# Substitutions in a minibinder against a 3'-5' exonuclease

The target is a 3'-5' exonuclease from Eubacteriales.

Target sequence: MKRVYIDFEMNMPNSKSKRAVFNSDIIAIGAVMYDEKTKNIDKFKSLIRPVSNEELYPHIQELTHISSEELKSAPSYEDVMRKFKKWLGIFSDIKGIYTFG

Starting binder: VIIPPGMTPKQVLEAYKEAFREEGYSESFIKAVEREFNRLLRRYNGEDDDDDDDDDEVDPEAAKMAAEMRAILQLLSLPN

The predicted pose of the binder on its target:
């Protein structure tokens, strides 16, 4: 059985406005596959080009070490998710997706 | 949280709520996550019921968790 761990990074504002927070872009995905039988590890990592034209907030740049320039050249959300699904598809017997905790 | 293939959105939400309780998160935080998750699901389904709550407070961490939960659901439920 294989486990897949996923984490996302978001350009989250300091605002409490629902519209601003709800519209926050996902700017990066990181995932690790762990094979319980073989102890093998495989990783997927990608930046994601934001849908909005908003600049990366300074506190997010400090937290993530991602620059707005890097994001402008990154693959689109759709491209990243397609690549991620393909990456997942190379593994048989995925037990489940593991998130926080 | 372990999310097996084939979970419905409701099942994913309940799994996350239980995990948050086990980690000691407050019920108010858990309700905020649930509210944001349901709002994201309604918007994704094309329902138009926003903009009437511009004064409402949103916990940024709860919104982040809800967005992650929704992204995971899309991955699990989408065909290849």
């Amino acid at each position: 059985m294989k486990r897949v761990y996923i984490d996302f990074e978001m350009n989250m504002p300091n605002s409490k406005s629902k519209r601003a927070v709800f519209n926050s872009d996902i700017i990066a995905i990181g995932a690790v596959m762990y094979d319980e039988k073989t102890k093998n590890i495989d990783k997927f990592k990608s930046l994601i080009r934001p849908v909005s034209n908003e600049e990366l907030y300074p506190h997010i740049q400090e937290l993530t070490h991602i620059s707005s320039e890097e994001l402008k050249s990154a693959p689109s959300y759709e491209d990243v998710m397609r690549k991620f699904k393909k990456w997942l598809g190379i593994f048989s017997d995925i037990k489940g997706i593991y998130t926080f905790g | 949280v372990i999310i097996p293939p084939g979970m419905t959105p409701k099942q994913v939400l309940e799994a996350y709520k239980e995990a948050f309780r086990e980690e000691g998160y407050s019920e108010s935080f858990i309700k905020a996550v649930e509210r944001e998750f349901n709002r994201l699901l309604r918007r994704y389904n094309g329902e138009d019921d926003d903009d009437d709550d511009d004064d409402d407070e949103v916990d940024p961490e709860a919104a982040k968790m809800a967005a992650e939960m929704r992204a995971i659901l899309q991955l699990l439920s989408l065909p290849n």

All structures and binding changes here are computed predictions, not experimental observations.

## V to T at position 58, L to F at position 76

Binder V58 lies in a loop and L76 in helix 3. Their contacts are unknown because the starting design has no reliable placement on the target. What affinity change is expected?

None to speak of. The variant is equally hard to place, and the starting design remains the parent sequence.

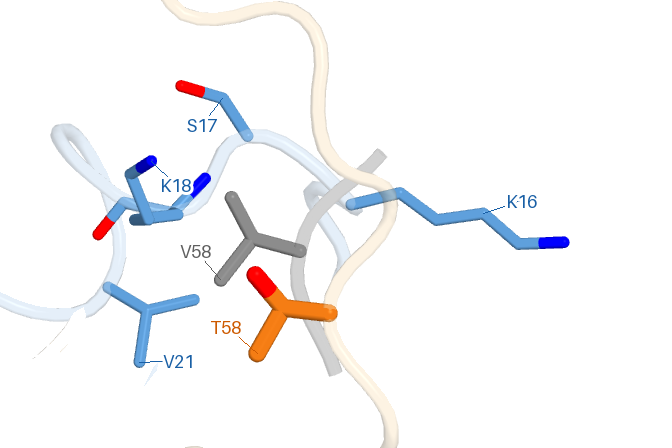
V to T at position 58 near target K16, S17, K18 and V21, with old side chains gray, new ones orange and target residues blue. Dashes in these pictures mark polar contacts in a single prediction; the description keeps to bonds found in a majority of the models.

## V to E at position 1, E to R at position 36

Binder V1 begins the strand and E36 sits in helix 2, neither with known partners. Is predicted binding enhanced?

No, it is diminished, and both substitutions are dropped. Without a trustworthy pose, contacts cannot explain why.

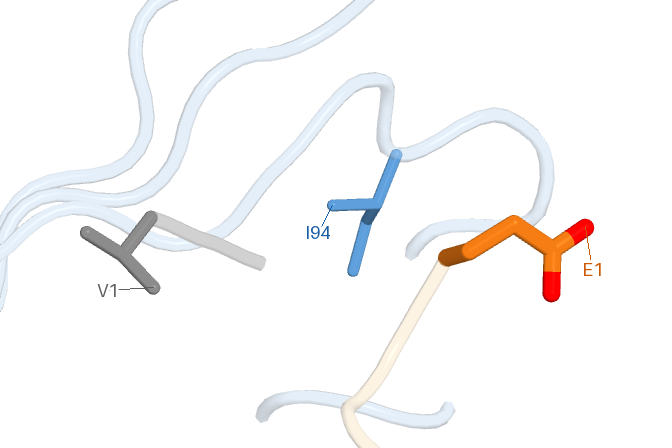
V to E at position 1 near target I94, with the old binder overlaid on the new pose.

## D to W at position 53, K to T at position 64

Binder D53, in the acidic loop, and K64, in helix 3, also lack known partners. Would ordering this variant give you a better predicted binder?

No, an equivalent one. Removing these charges leaves the pose unresolved, and the parent sequence stays.

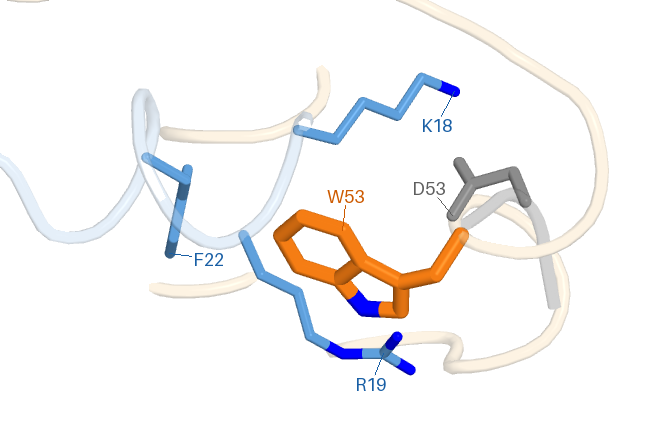
D to W at position 53 near target K18, R19 and F22.

## I to R at position 2, A to K at position 67, L to M at position 78

These binder residues lie in the strand, helix 3 and the tail, with no established contacts. Which way, if any, does predicted binding move?

Upward, and this becomes the parent sequence. A credible pose appears. Binder R2 rests on target Y98 and hydrogen-bonds to the K95 backbone. Binder K67 lies against target M10 and hydrogen-bonds to S24 and the V21, F22 and S24 backbone. Binder M78 meets target M81, R82 and K85. Long, flexible side chains may supply useful reach, though no single substitution can be credited.

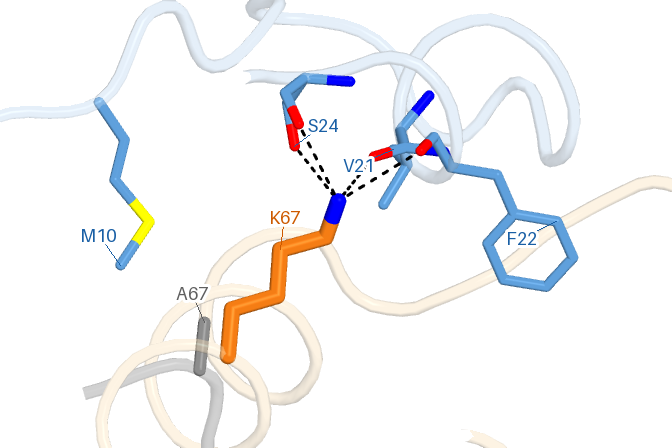
A to K at position 67 near target M10, V21, F22 and S24.

## I to R at position 3, A to Y at position 71

Binder I3 pairs backbone to backbone with target I97, while A71 in helix 3 touches target F8. Does the modelled binder bind better?

No, worse, and neither substitution is kept. The pose becomes unreliable. Arginine may suit the hydrophobic strand pairing poorly, or tyrosine may crowd target F8.

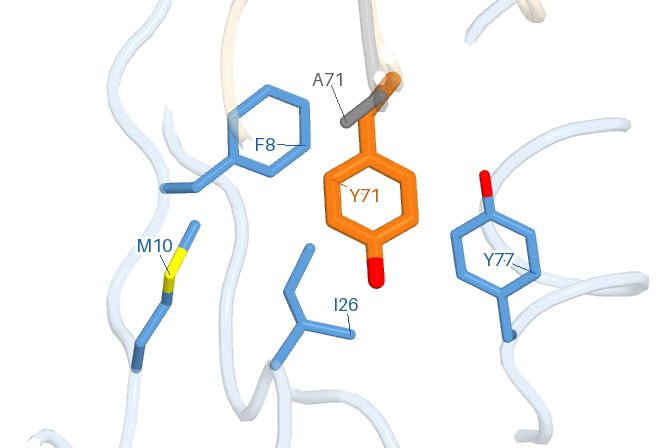
A to Y at position 71 near target F8, M10, I26 and Y77.

## F to W at position 20, R to Y at position 43, K to N at position 64

Binder F20 in helix 1 contacts target F100, R43 in helix 2 contacts target F22, and K64 contacts target M10 and M12. How is affinity expected to change?

It decreases, so the parent sequence stands. No dependable pose remains. Asparagine may be too short to cover the methionines, but all the substitutions disturb existing contacts.

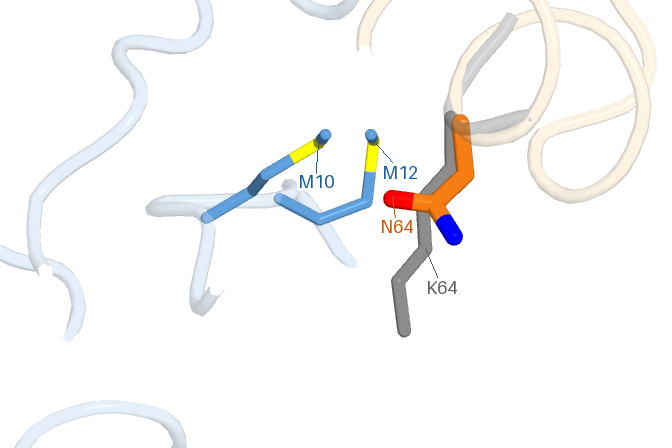
K to N at position 64 near target M10 and M12.

## Y to I at position 16, M to L at position 78

Binder Y16 in helix 1 leans on target F100, and M78 on target M81, R82 and K85. Is binding enhanced in the prediction?

No, it is diminished, and the variant is discarded. Its placement is uncertain. Losing either the aromatic ring or methionine's reach could be responsible.

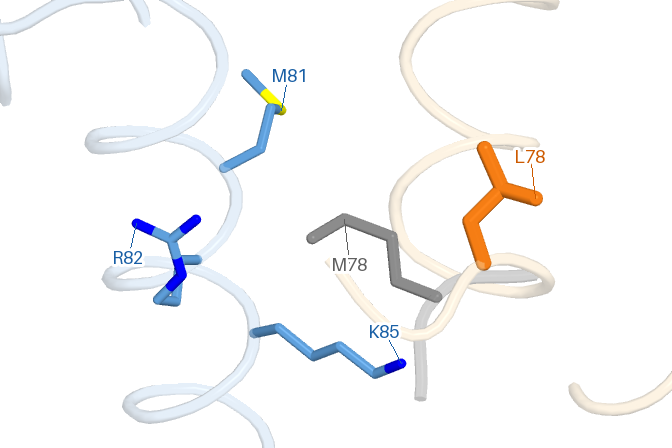
M to L at position 78 near target M81, R82 and K85.

## P to E at position 4, D to E at position 56, M to L at position 78

In the binder's loops, P4 grazes target K95 and G96, D56 grazes target K18, and M78 meets target M81, R82 and K85. Should you expect a better binder from this order?

No, an equivalent one, so nothing is carried forward. Neither glutamate finds a lasting partner. Binder L78 keeps target M81 and forms a backbone hydrogen bond to K85. Since leucine is tolerated here, losing binder Y16 is the likelier cause of the previous decline.

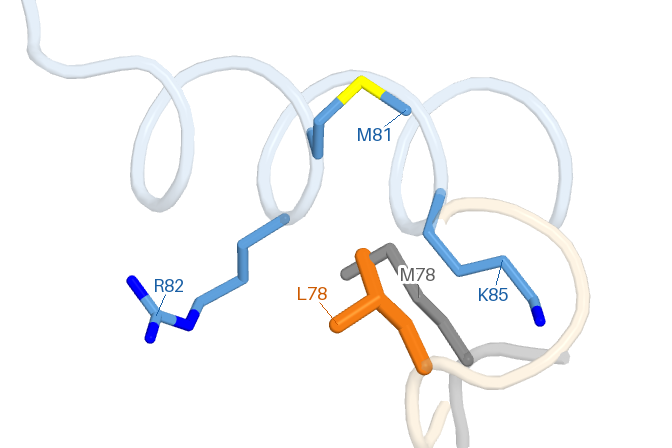
M to L at position 78 beside target M81, R82 and K85.

## P to E at position 5, K to I at position 67, L to D at position 75

Binder P5 brushes target I94, K95 and G96, and K67 bonds around target S24. Binder L75 in helix 3 nestles among target M81, F84, K85 and L88. Which direction does computed binding take?

Downward, and the variant is rejected. It cannot be placed reliably. Putting aspartate against a largely hydrophobic patch is probably costly, though the other substitutions may contribute.

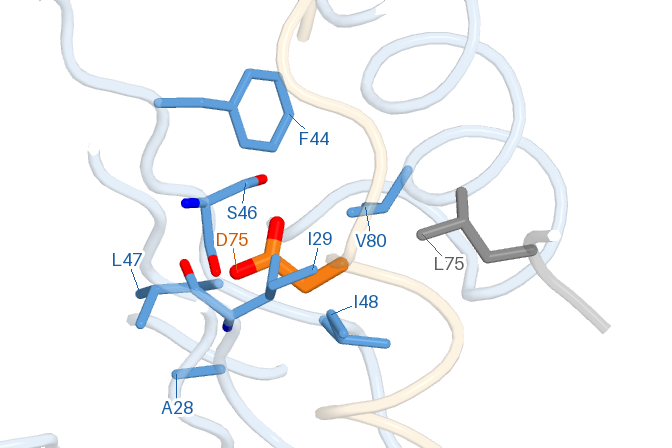
L to D at position 75, overlaid on the earlier design's pose, with target A28, I29, F44, S46, L47, I48 and V80.

## P to L at position 5, E to R at position 23, D to A at position 54

Binder P5 only skims the target, E23 in helix 1 touches target F100, and loop residue D54 has no lasting partner. Is the variant predicted to bind better?

Yes, and it becomes the parent sequence. Binder L5 settles against target I94 and I97, R23 adds a hydrogen bond to the target F100 backbone, and A54 stays free. Hydrophobic packing and a new donor plausibly outweigh the lost backbone bond between binder V1 and target F100.

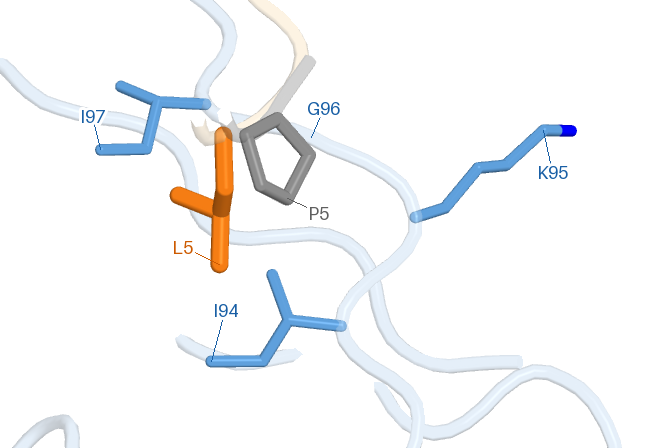
P to L at position 5 near target I94, K95, G96 and I97.

## R to I at position 39, K to E at position 67, A to K at position 71

Binder R39 in helix 2 touches target F22, close to the like charge of K18. Binder K67 bonds to target F22 and S24, and A71 touches target F8. What happens to expected affinity?

Little, and the parent sequence is retained. Binder I39 just reaches target R19, and E67 keeps target M10 but loses the hydrogen bonds. Binder K71 spans target F8, I26 and Y77. Elsewhere, binder E36 gains a salt bridge with target R19 while binder L5 loses its packing, so gains and losses may cancel.

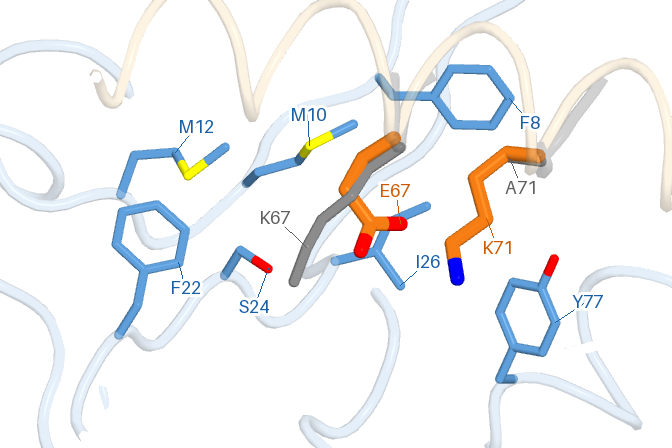
K to E at position 67 and A to K at position 71 near target F8, M10, M12, F22, S24, I26 and Y77.

## L to F at position 75, L to Y at position 76

Binder L75 fits against target F84, K85 and L88, while L76 hardly reaches target K85 and I97. Do the rings enhance modelled binding?

No, they diminish it and are dropped. Binder F75 meets target M81 and F84 but leaves L88, and Y76 contacts target I97. Binder L5 loses target I94, and binder K67 loses a bond to target S24, suggesting that the added bulk shifts the fit.

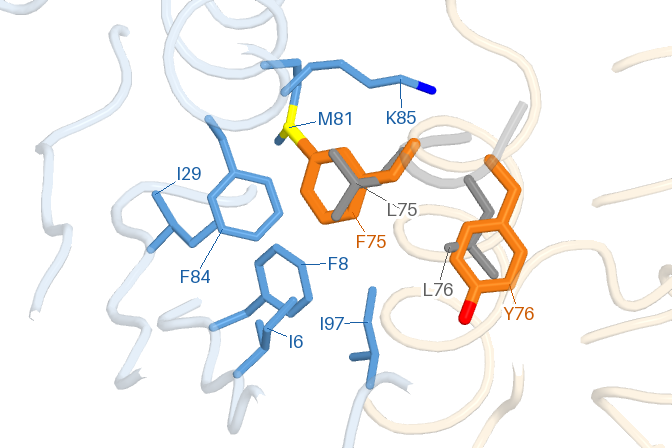
L to F at position 75 and L to Y at position 76 near target I6, F8, I29, M81, F84, K85 and I97.

## L to I at position 5, K to I at position 67, M to L at position 78

Binder L5 covers target I94 and I97, K67 bonds to target F22 and S24, and M78 meets target M81, R82 and K85. Would this order be expected to deliver a better binder?

No, a worse one, so the parent sequence stays. Binder I5 keeps only target I97, and L78 disengages. Binder I67 contacts target M10, F22 and I26, but its side chain cannot hydrogen-bond. The extra packing apparently fails to repay these losses.

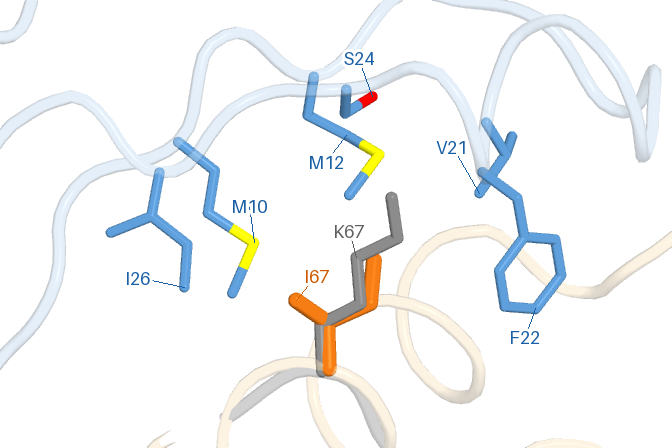
K to I at position 67 near target M10, M12, V21, F22, S24 and I26.

## F to W at position 20, K to R at position 64

Binder F20 rests on target F100, and K64 on target M10. Does predicted binding rise, fall or hold?

It rises, and both substitutions enter the parent sequence. Binder W20 hydrogen-bonds to the target G101 backbone, as binder E68 now does, and R64 covers target M10 and M12. Tryptophan offers a donor that phenylalanine lacks. Its earlier poor showing may reflect the accompanying substitutions or the different parent sequence.

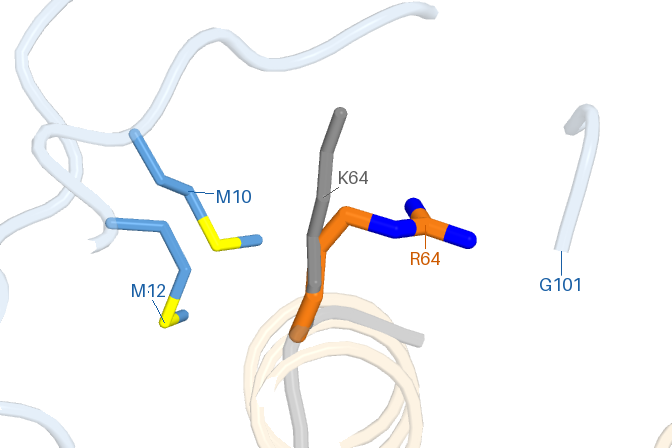
K to R at position 64 near target M10, M12 and G101.

## D to S at position 59

Binder D59, just before helix 3, has no persistent target contact. Does serine bind better in the model?

Yes, and it is carried forward. Binder S59 only grazes target V21, but binder R23 and R64 gain hydrogen bonds to the target G101 backbone, and R64 also reaches F100. This lone substitution probably acts indirectly, perhaps by adjusting how the helix begins.

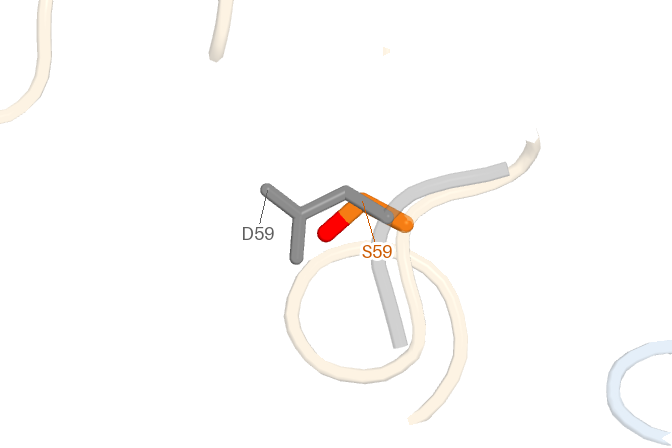
D to S at position 59, with no target residue close enough to draw.

## K to E at position 10, D to G at position 55

Neither binder K10 in helix 1 nor D55 in the loop holds on to the target. What change in affinity is expected?

None of note, and neither is kept. Binder E10 stays free and G55 brushes target K18, so both positions seem peripheral.

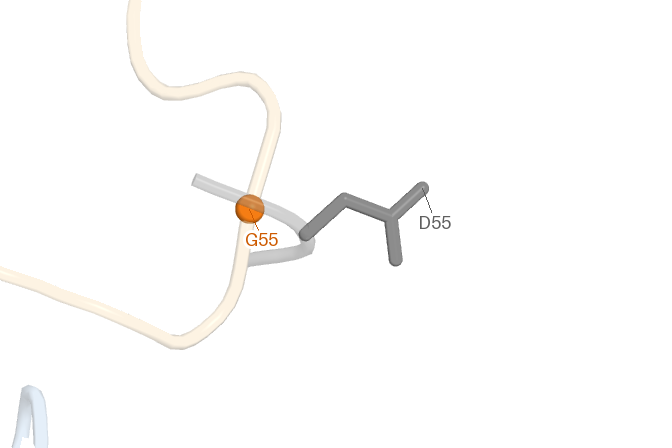
D to G at position 55, with no target residue near enough to show.

## E to D at position 36, D to Y at position 51

Binder E36 has no stable partner, while loop residue D51 forms a salt bridge with target K18. Is computed binding enhanced?

No, it is greatly diminished, and the variant is discarded. Binder D36 remains unengaged and Y51 merely lies against target K18. Binder R64 also loses target F100, and binder I72 loses target I6. The missing charge pair is a plausible cause, though aspartate may also weaken helix 2.

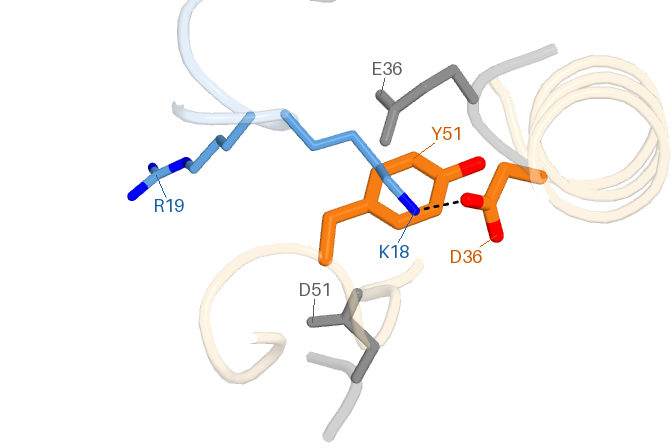
D to Y at position 51 and E to D at position 36 near target K18 and R19, with the old binder overlaid on the new pose.

## Y to A at position 44, A to V at position 66

Binder Y44 in helix 2 and A66 in helix 3 both lack consistent target contacts. Would you be ordering a better predicted binder?

Yes, and it becomes the parent sequence. Binder A44 stays free, while V66 reaches target F22. Binder E36 replaces R39 against that ring and forms a salt bridge with target K18. A snugger fit around target F22 may explain the gain, though either substitution could contribute.

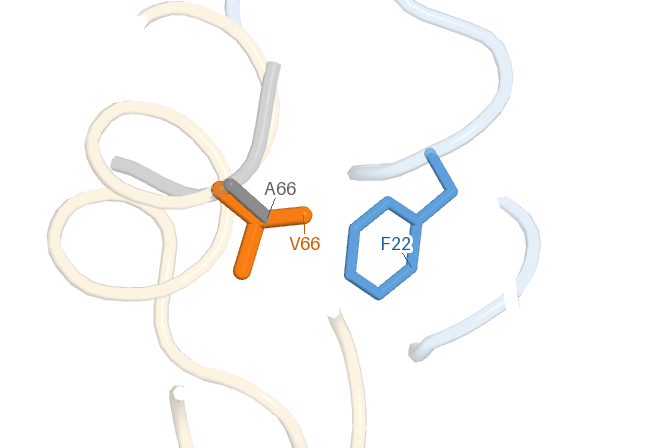
A to V at position 66 near target F22.

## I to T at position 3, D to E at position 52

Binder I3 both packs against target I97 and pairs with its backbone, whereas loop residue D52 has no regular partner. In which direction does modelled binding go?

Sharply downward, and the variant is rejected. The pose is no longer reliable. Threonine can still pair through its backbone, so lost hydrophobic packing is the likelier cause, consistent with the earlier arginine variant. Neither replacement was tested alone.

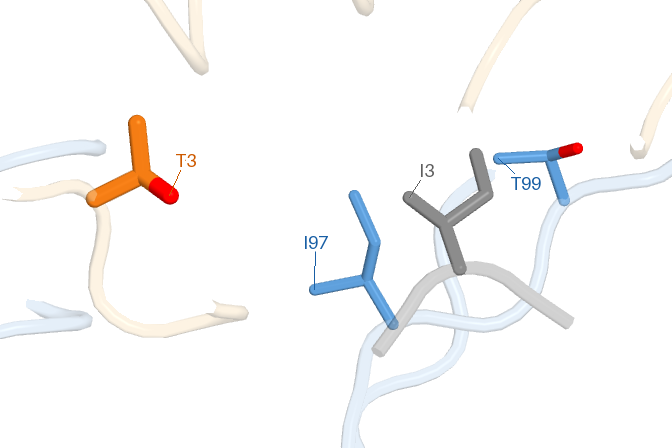
I to T at position 3 near target I97 and T99, overlaid on the earlier design's pose.

## The resulting design

The best design is the variant that introduced binder A44 and V66. It also carries R2, L5, W20, R23, A54, S59, R64, K67 and M78. It has a confidently modelled interface and is predicted to bind far better than the start.

Final binder: VRIPLGMTPKQVLEAYKEAWRERGYSESFIKAVEREFNRLLRRANGEDDDDDDADDEVSPEAARMVKEMRAILQLLSMPN

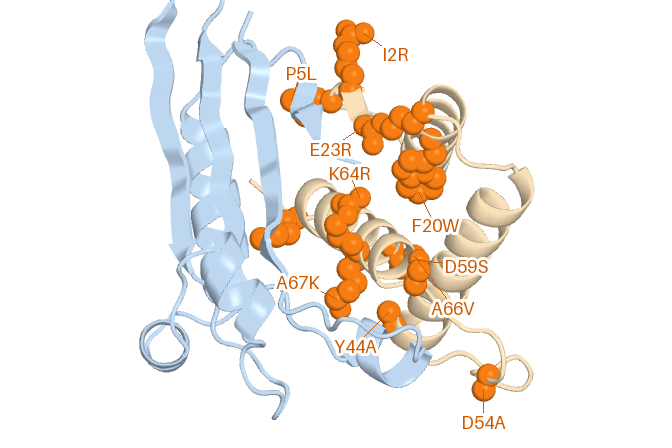
The final complex, with the target pale blue, the binder pale orange and side chains differing from the start as orange spheres.

## What this target wants from a binder

The predictions favor a short binder strand paired with target I97 and T99. Binder I3 and L5 supply hydrophobic packing around target I94 and I97, and binder R2 lies along target Y98. Binder Y16, W20 and R23 offer hydrogen-bonding groups to target T99 and the F100 and G101 backbone.

Helix 3 carries much of the remaining interface. Long side chains with polar tips are favored at binder positions 64 and 67, covering target M10 while reaching backbone atoms, with serine at 59 helping indirectly. Binder V66 meets target F22, A71 and I72 meet target F8, and L75 and M78 cover the target helix around M81 and K85. An acidic partner for target K18 also appears useful, supplied in the final design by binder E36.

The predictions disfavor variants with polar residues at binder position 3, isoleucine at 16 or 67, aspartate at 75, or aromatic rings at 71 or at 75 and 76 together. Most of these substitutions came with others, so each individual preference remains an inference.